Side-chain replacements in a nanobody against a glutaredoxin domain

How can a binder cover hydrophobic side chains while also satisfying the glutamates, lysines and exposed backbone among them? That is the problem posed by this site on a glutaredoxin domain-containing protein from Bacillaceae. All structures and effects on binding described here come from computation, not experiment.

The target sequence is: MGDHEVIVYTSENSSQCEKLLDQLSQWDINYKQCNVTEYKEYLNELQEAGIYGTPATFVDERVVLGTQLNKIKQALGIADQYQSYMSFDR

The starting nanobody is: EVQLLESGGGEVQPGGSLRLSCAASGFTVSTSIMSWYRQAPGKQREWVSTILNDGTTLYAESVKGRFTISRDNAKNTLYLQMSSLRAEDTAVYYCAKVYFSLSSKKSMTKSWGQGTLVTVKP

Predicted structure:
């Protein structure tokens, strides 16, 4: 299983952001949360790339906008219920 | 090493068109977040357009409908097709690879090219 750098830009009082973070936690994914409501610098970072909505999830160098959980799962290499199915063992 | 080399700038009449190119090496354009920025004399650098890893394109309001960002995976090259050019589009245009990192509170950084000058004559 490969490790990934995961960064999630979120807003406060957003059920979509809460649902996404809950799902990442269920998948036992280590992530850095960048709360754009609390820290204007994080909002500025997103807008410098033209991204004006949250959640925005970055897996390594890939971005997934919104709550597209299947795309996030694929970027992380996660199987549905069977972890061995998602293994890249040699 | 990441390297970015812009080209295609020049002088053009209002209403004209130009295509900017950004030849990339040291990384793969088609799997990266790539952006165009511009800096007019005496102004701060501003964002123009972004193409995401999944091919989604984003545009600043001032250029929507006039500019098109694209890429050629075989040539590892990013493009900006500019049309209906106006005097306010005069600027040095930069392409950038956008990075996200866990190493600091500022999670996003960019690698820049040297820029290519676009002049729209009155």
């Amino acid at each position: 299983m490969g490790d990934h750098e995961v960064i999630v830009y979120t807003s406060e009082n957003s059920s979509q952001c809460e649902k996404l973070l809950d799902q990442l936690s269920q998948w036992d994914i280590n992530y850095k949360q960048c709360n754009v409501t609390e820290y204007k610098e994080y909002l500025n970072e997103l807008q410098e790339a033209g991204i004006y909505g949250t959640p925005a999830t970055f897996v390594d160098e890939r971005v997934v906008l919104g709550t597209q959980l299947n795309k996030i799962k694929q970027a992380l290499g996660i199987a549905d219920q069977y972890q061995s199915y998602m293994s890249f063992d040699r | 090493e990441v390297q970015l080399l812009e080209s295609g700038g020049g002088e053009v009449q209002p209403g004209g068109s130009l295509r900017l190119s950004c030849a990339a090496s040291g990384f793969t354009v088609s799997t990266s977040i790539m952006s165009w920025y511009r800096q007019a004399p005496g102004k701060q650098r501003e964002w123009v357009s972004t193409i995401l890893n999944d091919g989604t394109t984003l545009y600043a309001e001032s250029v929507k409908g006039r500019f098109t960002i694209s890429r050629d995976n075989a040539k590892n090259t990013l493009y900006l097709q500019m049309s209906s050019l106006r005097a306010e589009d005069t600027a040095v245009y930069y392409c950038a690879k956008v990075y996200f990192s866990l190493s600091s509170k500022k999670s996003m950084t960019k690698s820049w090219g040297q820029g290519t000058l676009v002049t729209v004559k009155p």

Numbering runs sequentially along each chain, not by an antibody scheme. Each variant makes replacements in the incumbent, the best nanobody so far, and is compared with it.

What follows from D54->N + K105->Y, where D54 in CDR2 forms a salt bridge with target K71 and K105 in CDR3 grazes target K32 and Y42? Predicted affinity falls. Neither new residue holds a steady contact, and losing the charge pair is a plausible cause.

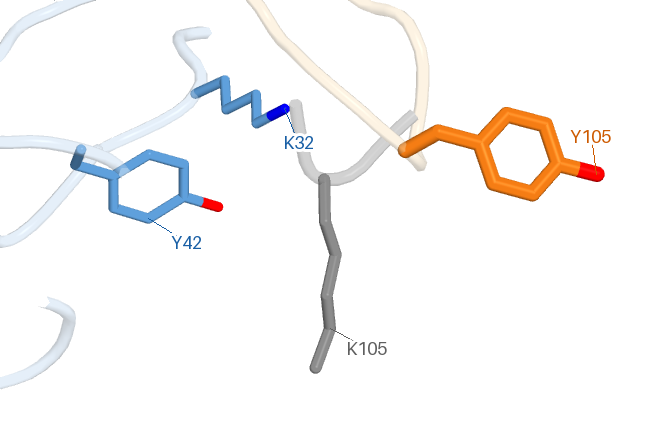
K105->Y is shown with the old side chain gray, the new one orange, and target K32 and Y42 blue. Here and below, any dashes link polar atoms that lie close in one sampled model; the description keeps to bonds found in a majority of the models.

What does N53->Q do in CDR2, where asparagine rests against target R62 and hydrogen-bonds to the V63 backbone? The score is about level, so the start remains the incumbent. The longer amide keeps both contacts and also leans on V63, apparently doing much the same job.

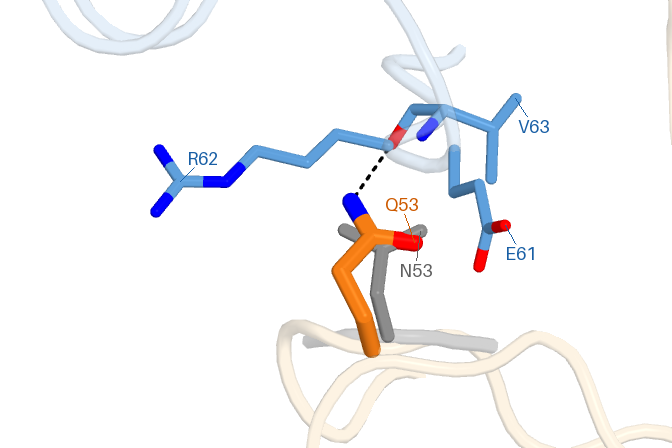
N53->Q is shown beside target E61, R62 and V63.

What about N53->Q + M108->W, which also replaces a CDR3 methionine lying against target E45 and E48? This variant scores below the incumbent. W108 meets target E45, A49 and F58, while Q53 bonds to the target's E61 backbone instead. The bulky ring may disturb its neighbors, since binder I33 loses target F58 and binder K97 loses its salt bridge to E61.

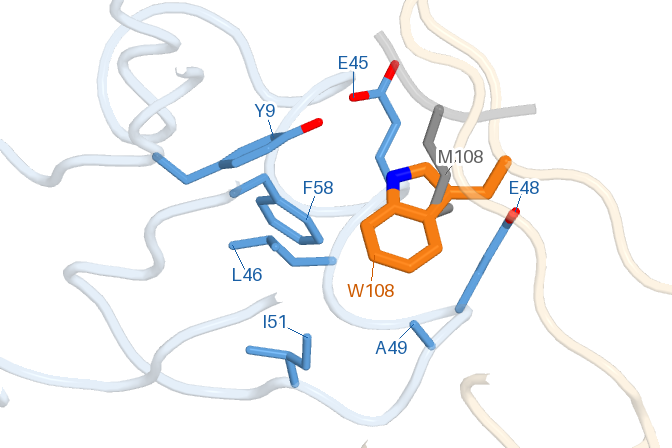
M108->W appears with target E45, E48, A49 and F58.

How does S107->N fare, given that this CDR3 serine hydrogen-bonds to target K32 and, through its backbone, to E45? Predicted affinity rises sharply, and the variant becomes the incumbent. Asparagine retains both bonds, adds one to target Y9 and sits against I7. Its amide, both donor and acceptor, probably reaches a partner that the short hydroxyl cannot.

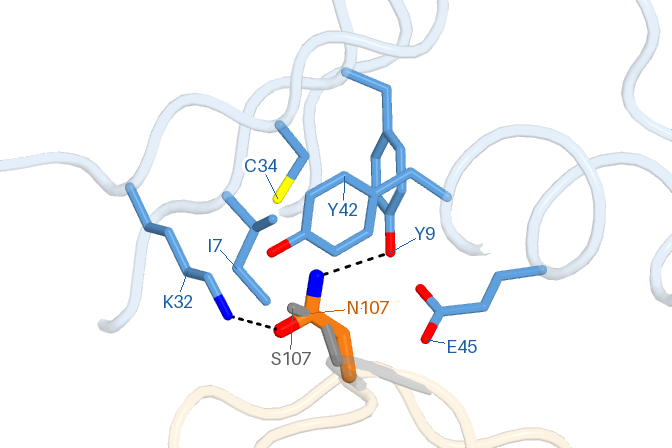
S107->N is drawn among target I7, Y9, K32 and E45.

What comes of T31->A + N107->P, replacing that asparagine and a CDR1 threonine that brushes target E61? The predicted effect is strongly negative. The nanobody cannot be placed with confidence, so its contacts are unknown. Proline lacks the side-chain amide and constrains the backbone, either of which could be responsible.

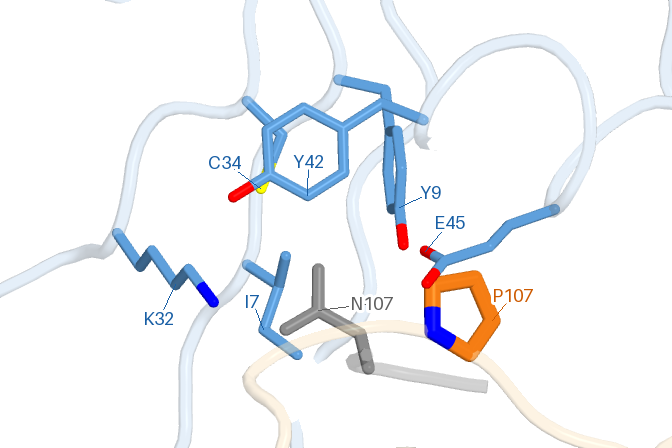
N107->P is laid onto the incumbent's pose near target Y9, K32 and E45.

And I33->W + K105->I, where I33 in CDR1 lies against target F58 and V63 and K105 has only glancing contacts? The variant scores far below the incumbent. W33 touches target A49 and F58, while I105 finds no lasting partner. Binder N53 loses its bond to target V63, and binder F100 leaves target Y9 and A49, suggesting that tryptophan crowds the interface.

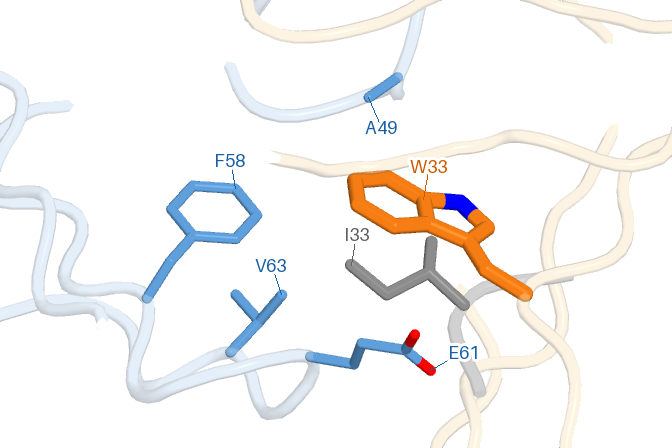
I33->W is shown with target A49, F58, E61 and V63.

What happens with L52->P + N107->I, which alters a CDR2 leucine resting on target V63 and L65 and the asparagine bonded to target Y9 and K32? Predicted affinity falls steeply. P52 keeps the leucine's partners, but I107 only skims target Y9 and E45, and the nanobody shifts. Isoleucine's side chain cannot hydrogen-bond, a likely cost, though proline may also strain CDR2.

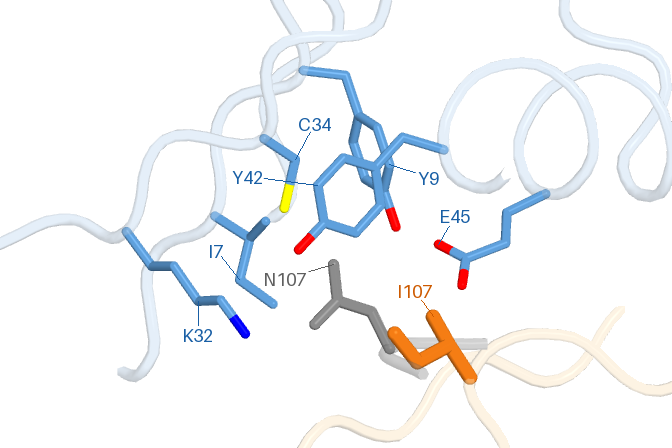
N107->I appears among target I7, Y9, K32 and E45.

How does CDR3 take L102->Y + M108->K, when leucine contacts target E5, I7 and K32, and methionine target E45 and E48? The result is inferior by the score. Y102 lies against target I7, Y9 and F58, giving up a backbone hydrogen bond to E5. K108 finds no steady partner despite the nearby glutamates. Either loss might account for the drop.

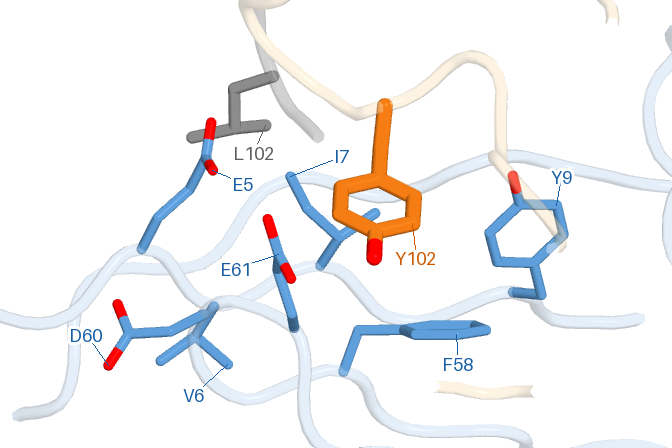
L102->Y is drawn with target E5, I7, Y9 and F58.

What of D54->Q + L58->Y in CDR2, replacing the partner of target K71 and a leucine that grazes target A49, G50 and I51? The predicted effect is large and negative. Q54 merely brushes target V63, and Y58 target G50 and L65. The salt bridge is gone again, and the ring seems to offer little in return.

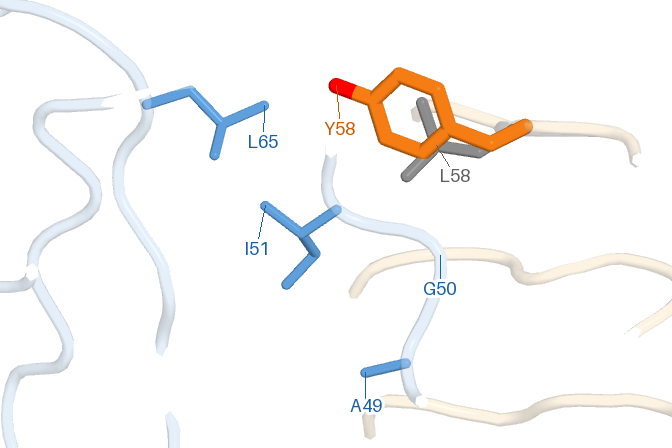
L58->Y is shown near target A49, G50, I51 and L65.

How does N53->Q, at the contact with target R62 and V63, behave with binder N107 in place? Predicted affinity is essentially unchanged, and the incumbent stays. Glutamine preserves the bond to the target's V63 backbone, so the two amides look interchangeable.

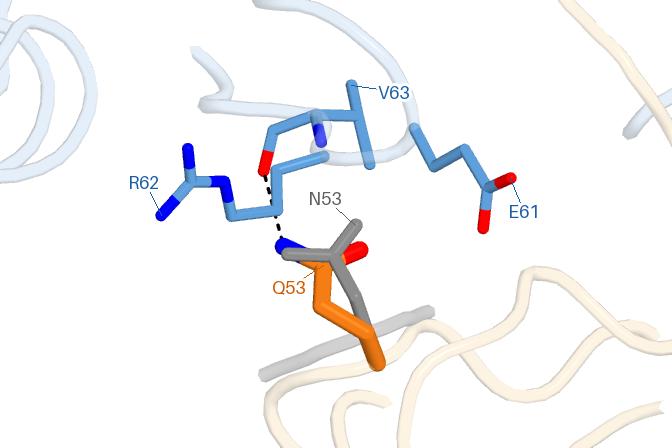
N53->Q is drawn against target E61, R62 and V63.

What does N107->Q bring, where asparagine sits against target I7 and hydrogen-bonds to Y9, K32 and E45? Predicted affinity falls. Glutamine keeps the backbone bond to E45 and rests on I7 and K32, but both side-chain hydrogen bonds are lost. The extra methylene probably carries the amide out of position.

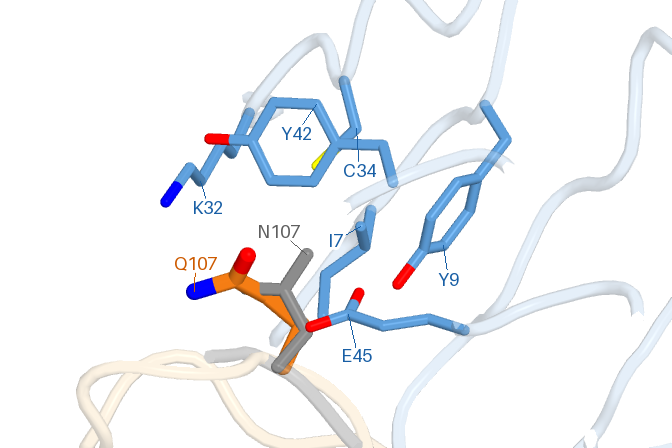
N107->Q is shown among target I7, Y9, K32 and E45.

What about N53->Q + Y99->V, which pairs the amide swap beside target R62 and V63 with replacement of a CDR3 tyrosine that has no stable target contact? This variant scores above the incumbent and succeeds it. Q53 keeps target R62 and V63, V99 has no steady partner, and binder F100 gains target L46. Since glutamine alone is neutral, valine probably matters, by itself or with Q53, perhaps by letting the loop settle differently.

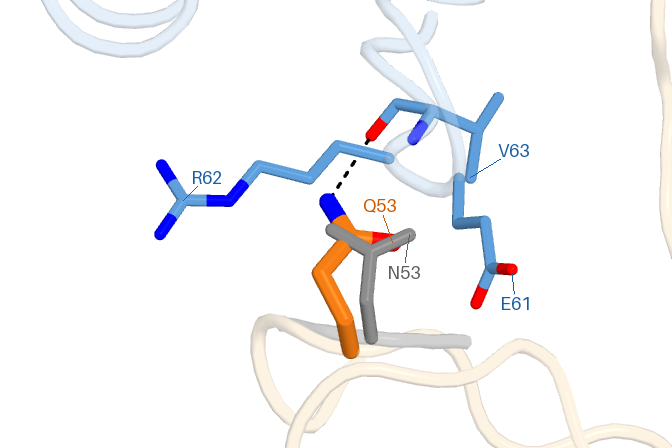
N53->Q appears next to target E61, R62 and V63.

How does S103->T fare in CDR3, where the serine's backbone hydrogen-bonds to target K32? The score hardly moves, and the incumbent remains. Threonine only grazes K32, which suggests that this bond contributes little.

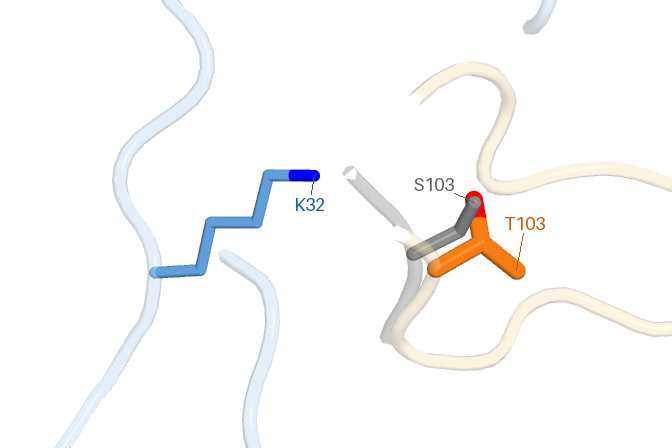
S103->T is drawn beside target K32.

What results from I33->T + D54->E, replacing the isoleucine on target F58 and V63 and the aspartate paired with target K71? The variant is far inferior by the score. T33 skims target E61 and V63, and E54 brushes V63 without forming the salt bridge, despite keeping the charge. Lost hydrophobic contact and a misplaced carboxylate could both contribute.

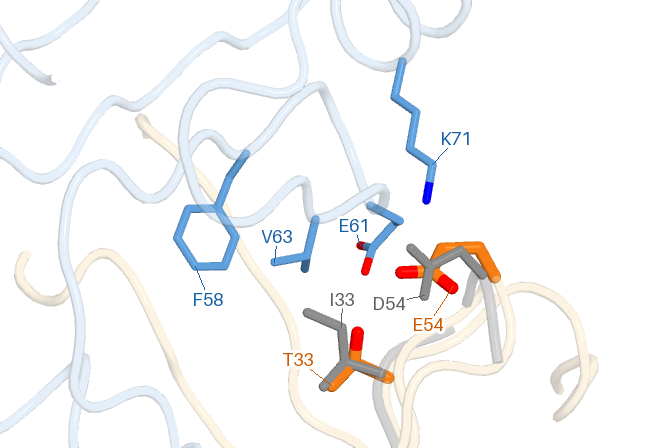
I33->T + D54->E is shown with target F58, E61, V63 and K71.

And T31->K + L52->I, where threonine lightly touches target E61 and leucine covers target V63 and L65? The predicted effect is positive, making this the incumbent. I52 keeps both partners, and K31 has no lasting contact. Binder Q53 gains a bond to the target's E61 backbone while no longer leaning on V63. The contacts do not show which replacement is responsible.

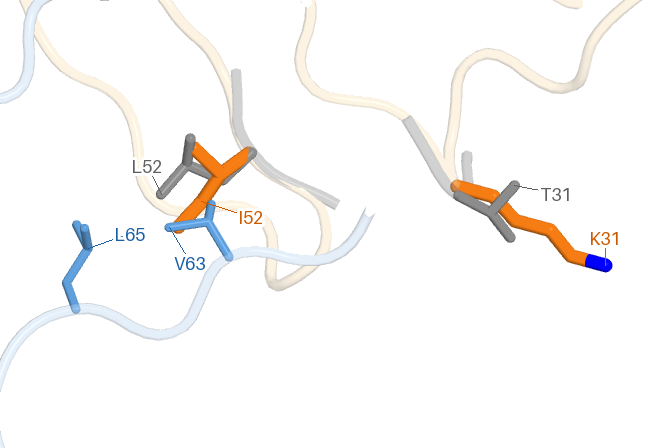
T31->K + L52->I appears with target V63 and L65.

What happens with I33->W + Q53->R, changing the isoleucine on target F58 and V63 and the glutamine bonded to the target backbone at E61 and V63? Predicted affinity falls sharply. No reliable placement emerges, so contacts cannot explain the result, though crowding by tryptophan is again plausible.

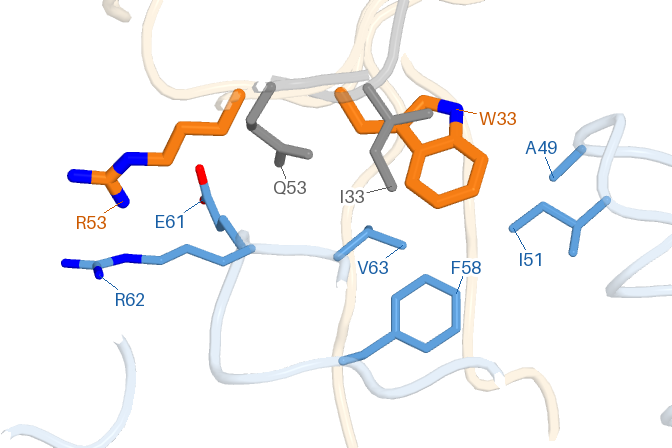
I33->W + Q53->R is drawn near target A49, F58, E61, R62 and V63.

Which design ranks highest overall? It carries T31->K + L52->I + N53->Q + Y99->V + S107->N, scores far above the start, and has a confidently predicted interface.

Its sequence is: EVQLLESGGGEVQPGGSLRLSCAASGFTVSKSIMSWYRQAPGKQREWVSTIIQDGTTLYAESVKGRFTISRDNAKNTLYLQMSSLRAEDTAVYYCAKVVFSLSSKKNMTKSWGQGTLVTVKP

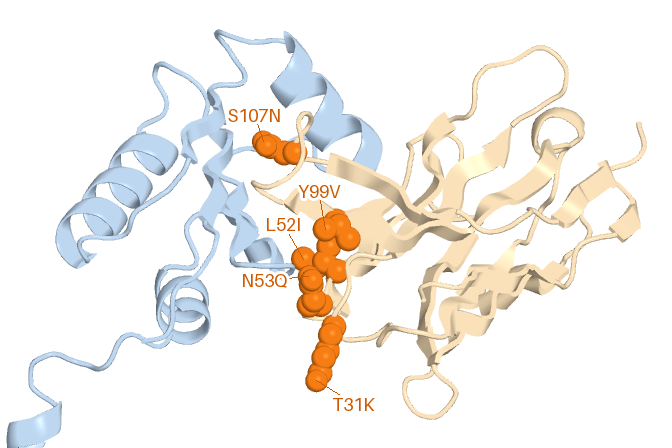
The final complex is shown with the target pale blue, the binder pale orange, and side chains that differ from the start as orange spheres.

What does this target want from a binder? The predictions most clearly favor asparagine at binder position 107, an amide of the length to bond with target Y9 and K32. They favor moderately sized aliphatic side chains at 33 and 52, over target F58, V63 and L65, and aspartate at 54, opposite target K71. Either amide serves at 53. In the best model, binder F100, L102 and M108 supply further nonpolar contact, while binder K97 pairs with target E61, and binder K106 and K110 with target E48.

The predictions disfavor lengthening the amide at 107. With less certainty, because these replacements come in pairs, they also argue against tryptophan or threonine at 33, proline at 52, giving up aspartate at 54, proline or isoleucine at 107, and aromatic rings at 102 or 108.